Substitutions in a helical minibinder against a Bacillota dUTPase

The target was a dUTPase from Bacillota, an enzyme that hydrolyses dUTP and so helps keep uracil out of DNA. The sequence used may represent one domain of the protein.

Target sequence: MNLKNLFVMQEKLDEYIINQHNLQDKPLLPQKLLALQVEIAELANETRCFKYWSTKGPSSKDVILEEYVDCLHFILTIGLEKNYTDISLTIPDVSLQADITDKFTNLYIDVNDFIICPSKDHYQTLFEDFLLLGKYLNFTDEDIEKGYHKKNFINHQRQVIGY

Starting binder, 82 residues: MTKLQKALVEAIEENAEISRAAKEALEETERLLKEDPGNKVLGKLAYNLFVDEARAVVKVRDFARFLEEAGGDASYAEELIK

The site was helical and drew on two distant stretches of the target chain. One, from K4 to L13, combined charged side chains with the nonpolar V8 and M9. The other, from H149 to I161, included F153, the polar N152, H156 and Q157, and the aliphatic V160 and I161. The binder faced them with its first and second helices.

All structures and outcomes here came from a prediction model, and none was measured in an assay. Each mutant was made from, and compared with, the baseline, meaning the best design up to that point. Substitutions always refer to the binder.

1. The first substitution was A46L, in helix 2, where the alanine rested against the target's F153. The mutant ranked far worse, and the model could not place it on the target with confidence. Alanine lets a helix approach an aromatic ring closely, and the longer leucine probably did not fit the space.

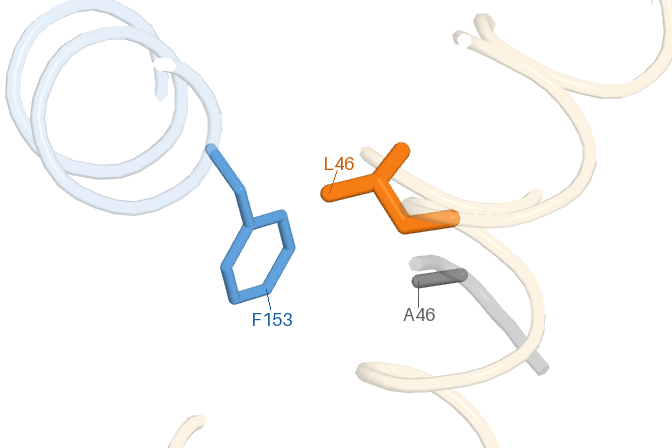
A46L beside the target's F153, with the old side chain in gray, the new one in orange and target residues in blue. The close-ups each come from a single predicted structure, whose polar contacts are dashed; the text counts only contacts that most of the models share.

2. Y47E replaced the neighbouring tyrosine, which lay against the target's H149 and F153. By the model, this mutant was less likely to bind. The glutamate reached F153 but not H149, which binder V51 now touched, and binder E53 stopped packing against the target's K12. A charged side chain was presumably a poor replacement for a broad ring on this surface.

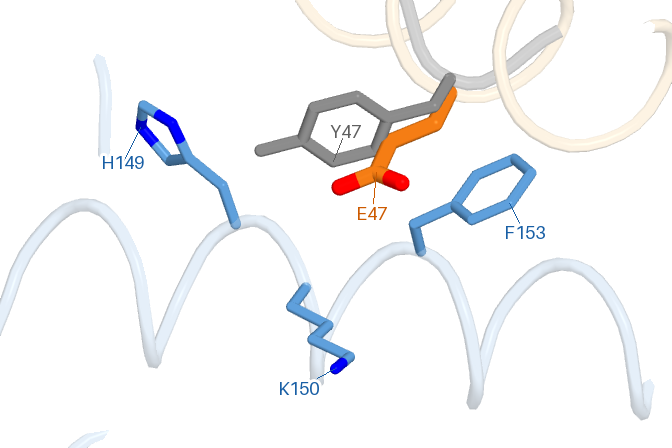
Y47E with the target's H149, K150 and F153.

3. P37S and F50L were made together. P37, in a loop, only grazed the target's Y163, whereas F50, in helix 2, sat among the target's M9, N152, F153 and H156. The pair ranked far lower and gave no reliable binding arrangement. Loss of a ring bridging both stretches of the site was the more plausible cause, although neither substitution was tested alone.

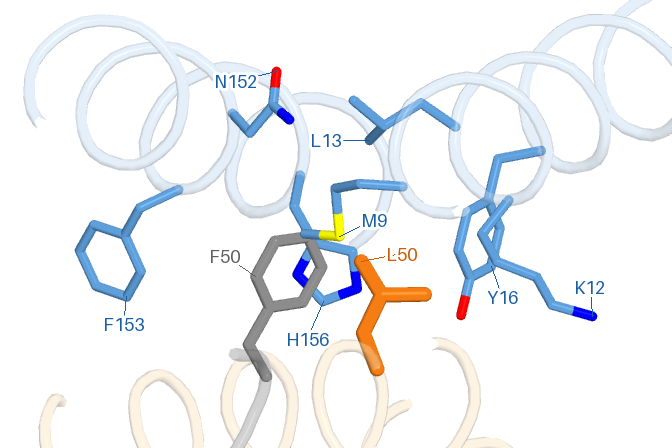
F50L among target residues including M9, N152, F153 and H156.

4. The next mutant combined P37H, at the same marginal loop position, with A54Y in helix 2, where the alanine lightly touched the target's N5, V8 and M9. It was expected to reduce affinity sharply, and its position on the target was uncertain. Tyrosine may have crowded the target helix, but this mutant alone could not separate that from a change in the loop.

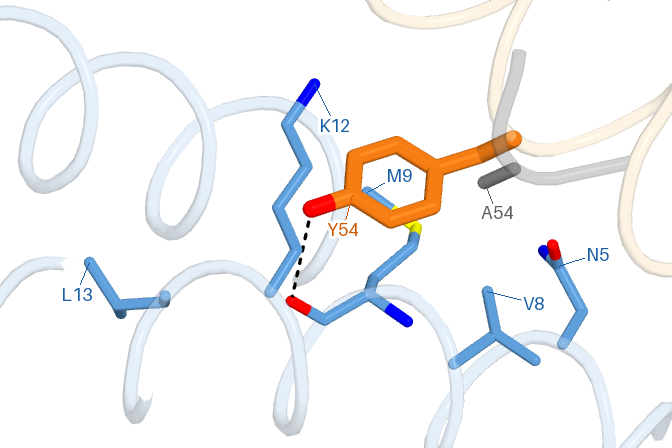
A54Y with the target's N5, V8, M9, K12 and L13.

5. E30L altered a helix 1 glutamate that formed hydrogen bonds with the target's H156 and Q157 and lay against V160 and I161. The model judged the mutant much less likely to bind and found no dependable complex. Leucine might suit the aliphatic neighbours, but it would leave the histidine and glutamine without their polar partner, a likely reason for the decline.

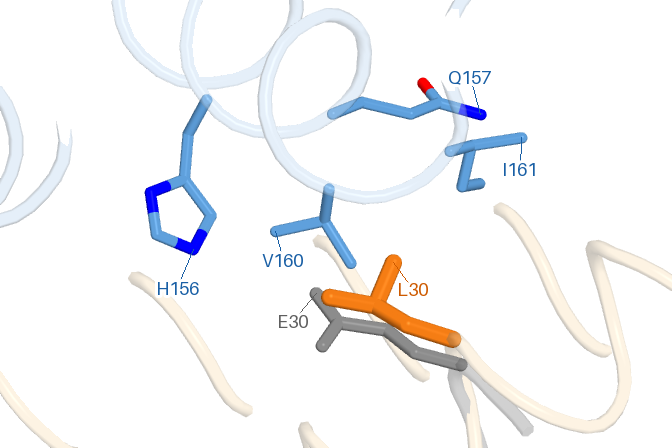
E30L with the target's H156, Q157, V160 and I161.

6. L26S changed a helix 1 leucine that only brushed the target's H156. This mutant ranked lower. The serine made no persistent contact and the binder shifted: E30 lost its hydrogen bond to the target's Q157, while K34 and A46 came away from the target's I161 and F153, respectively. The leucine may therefore have helped to position other interface residues.

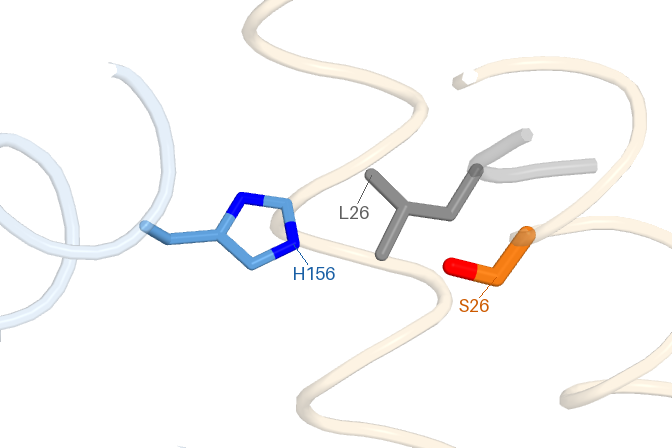
L26S near the target's H156.

7. In L33K, lysine replaced a helix 1 leucine that packed against the target's I161. Affinity was expected to fall, and the model settled on no convincing placement. Isoleucine offers a charged group nothing to pair with, so a nonpolar partner probably suited it better.

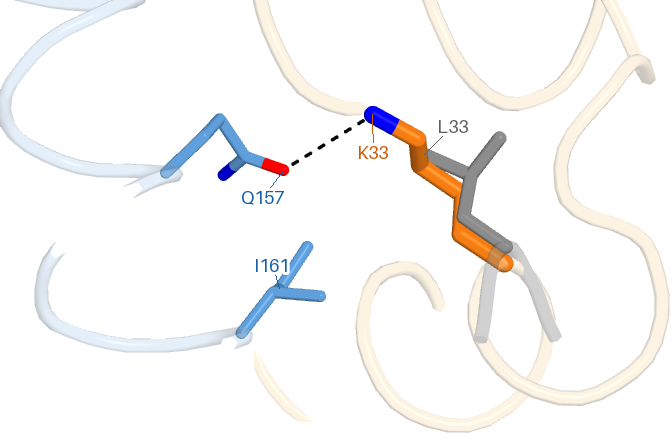
L33K with the target's Q157 and I161.

8. A54Y was then made alone, replacing the alanine that skimmed the target's N5, V8 and M9. It ranked far worse, again without a trustworthy complex. The tyrosine was thus sufficient for a large decline without P37H. The alanine's light contacts apparently marked a narrow gap between helices, with too little room for a ring.

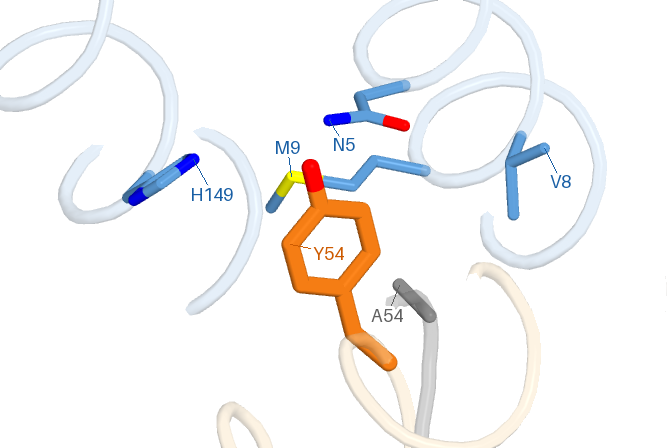
A54Y with the target's N5, V8, M9 and H149.

9. L33I and K34M changed adjacent helix 1 residues, both of which leaned on the target's I161. The ranking was essentially unchanged, and the baseline was kept. M34 still packed against I161, while I33 only grazed it and Q157. This edge seemed to tolerate some reshaping of nonpolar contacts, though opposing effects could have cancelled.

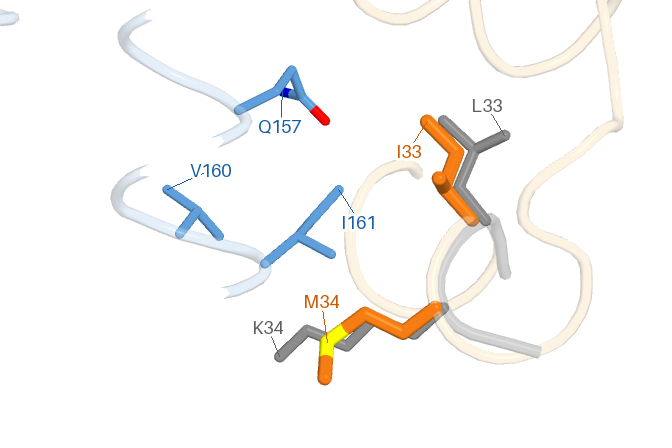
L33I and K34M with the target's Q157, V160 and I161.

10. G43I and F63L both lay in helix 2. G43 made faint contact with the target's F153, and F63 had no lasting contact with the target. The mutant ranked better and became the baseline, carrying both substitutions forward. I43 still only brushed F153 and L63 remained clear of the target, so the contacts did not explain the gain. An effect on the binder's own helix or packing was possible.

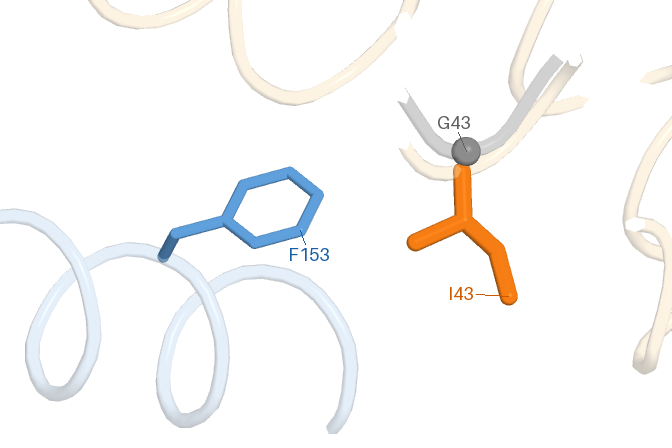
G43I near the target's F153.

11. F50Y added a hydroxyl to the ring lying among the target's M9, N152, F153 and H156. It was expected to enhance affinity and was adopted into the baseline. The tyrosine kept that packing and formed a hydrogen bond with N152, although binder E53 no longer packed against the target's K12. The gain probably came from satisfying a polar neighbour while preserving the aromatic fit.

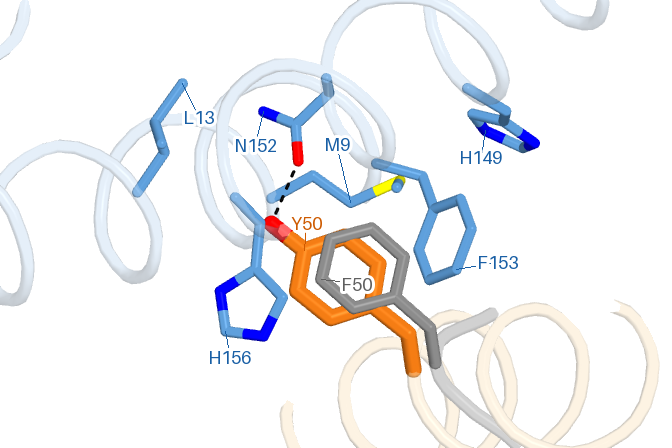
F50Y with the target's M9, L13, H149, N152, F153 and H156.

12. E30F and Y50Q were introduced together. E30 had hydrogen bonded to the target's H156 and Q157 and touched V160; Y50 had packed among the target's M9, N152, F153 and H156, with a hydrogen bond to N152. This mutant ranked far lower. F30 spread over the target's F153, H156, Q157 and V160 without hydrogen bonds, while Q50 bonded to N152 and H156 but gave up M9 and F153. Binder I43, E53 and A54 gained packing, and L33 left the target's I161. Losing the ring at 50, the polar group at 30, or both could explain the result.

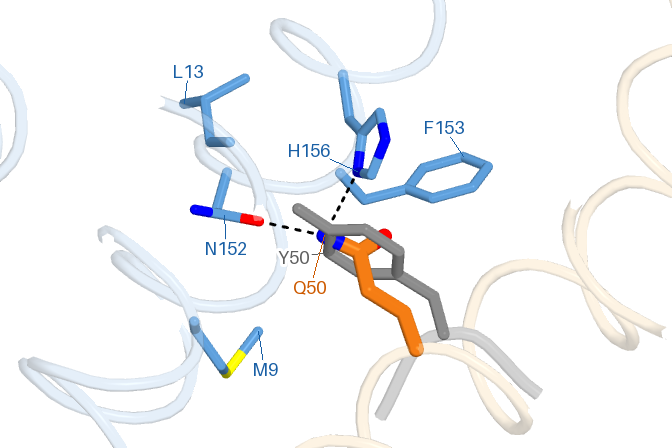
Y50Q with the target's M9, L13, N152, F153 and H156.

13. E30Y placed tyrosine where the glutamate bonded to the target's H156 and Q157 and touched V160. The mutant ranked about level with the baseline, which retained E30. Y30 lay across the target's F153, H156, Q157, V160 and I161 and kept a hydrogen bond to H156. The position thus accepted a ring and did not require a charge. Retaining a hydrogen bond may have distinguished tyrosine from the leucine and phenylalanine tried there.

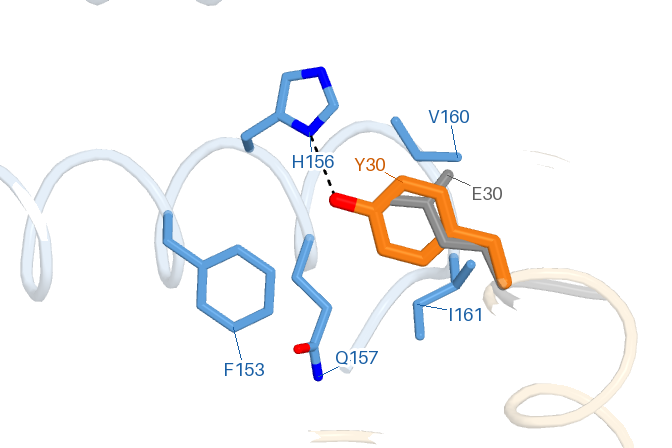
E30Y with the target's F153, H156, Q157, V160 and I161.

14. E53Y replaced a helix 2 glutamate that had formed a salt bridge with the target's K12 in the starting design, but touched it only lightly in the baseline. Binding became much less likely, by the model, and no well-defined complex emerged. Lost charge attraction, the bulk of the ring, or both may have been responsible.

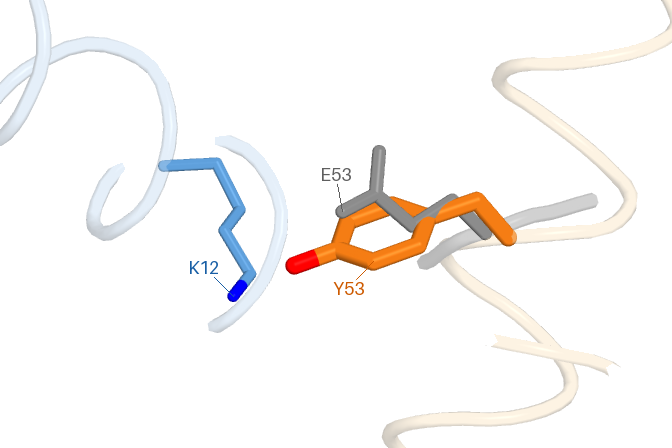
E53Y near the target's K12, with the mutant laid onto the earlier design's pose.

15. I43G restored glycine where the isoleucine just reached the target's F153. It made little difference to the ranking, and I43 was retained. The glycine also grazed F153, and binder K34 gained contact with the target's V160. Isoleucine therefore seemed dispensable in this background, hinting that F63L mattered in mutant 10, although it was never tested alone.

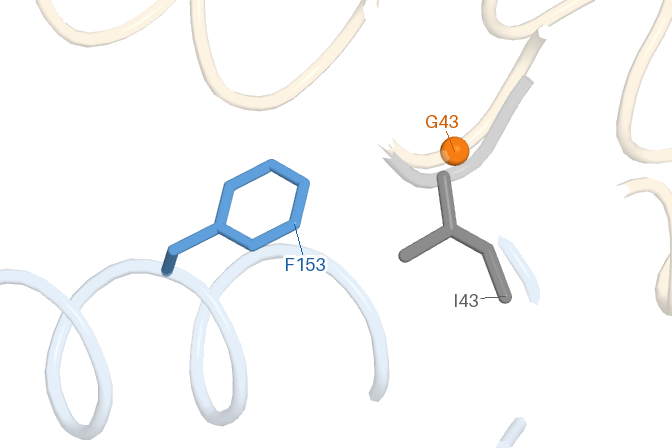
I43G near the target's F153.

16. V51L lengthened a helix 2 side chain that had only marginal contact with the target's M9. The mutant ranked higher and became the baseline. L51 packed against the target's M9 and H149, while binder Y47 gained contact with the target's K150 and E53 again packed against its K12. Leucine probably filled space that valine could not reach, linking the two stretches of the site.

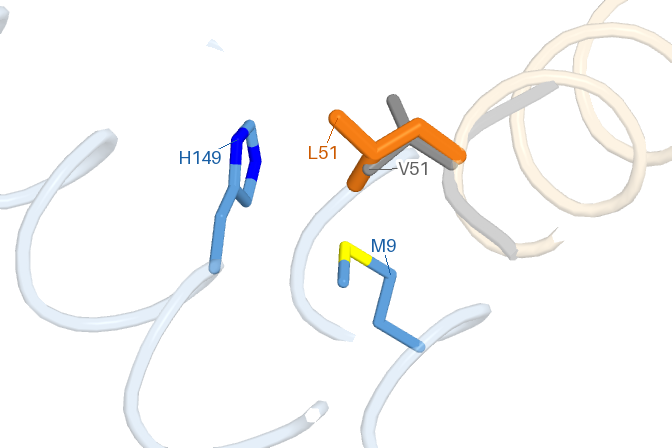
V51L with the target's M9 and H149.

17. V58L made the same exchange farther along helix 2, where valine packed against the target's K4, N5 and V8. The substitution was expected to reduce affinity and was not kept. L58 touched the same residues, and binder Y50 gained contact with the target's K12, so no lost contact explained the decline. Valine may already have filled the available space.

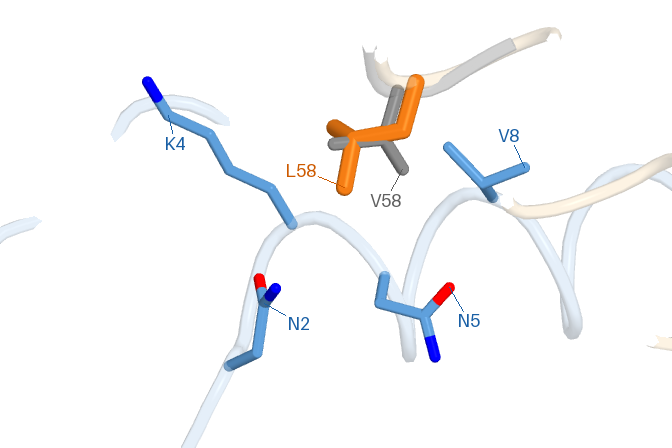
V58L with the target's N2, K4, N5 and V8.

The best design overall was mutant 16, which carried G43I, F50Y, V51L and F63L. It ranked far better than the starting binder, and its interface was predicted with confidence.

Final binder: MTKLQKALVEAIEENAEISRAAKEALEETERLLKEDPGNKVLIKLAYNLYLDEARAVVKVRDLARFLEEAGGDASYAEELIK

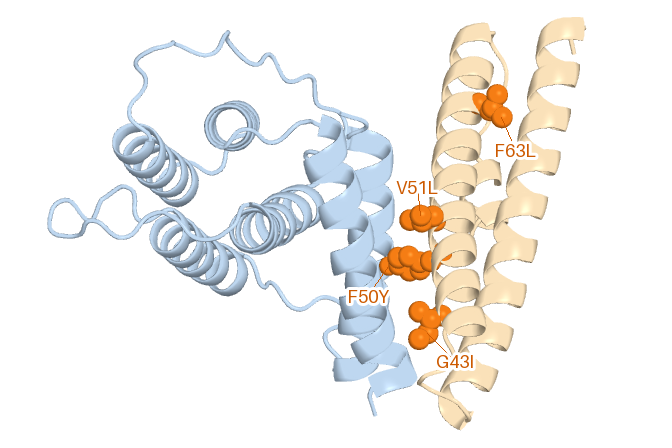
The final complex, with the target in pale blue, the binder in pale orange and side chains that differ from the start as orange spheres.

For this target, the predictions favored an interface centred on binder helix 2. Position 50 did best with tyrosine, whose ring packed among the target's M9, F153 and H156 and whose hydroxyl could pair with N152. Leucine was preferred to valine at 51, reaching the target's M9 and H149, and tyrosine to glutamate at 47, beside the target's H149 and F153. Positions 46 and 54 favored alanine over the bulkier residues tried, and 58 favored valine over leucine.

On helix 1, the predictions favored a hydrogen bond partner for the target's H156 at position 30, either glutamate or tyrosine, a nonpolar residue at 33 against the target's I161, and leucine over serine at 26. Binder E53, R61 and D62 formed salt bridges with the target's K12, E11 and K4, respectively, though only E53 was varied. Binder V57, against the target's V8, and R65, near the like charge of the target's K4, also went untested. The predictions argued against adding bulk where the helices already met closely, removing the rings at 47 and 50, placing a charge at 33, and giving up the polar partners of the target's H156 and K12.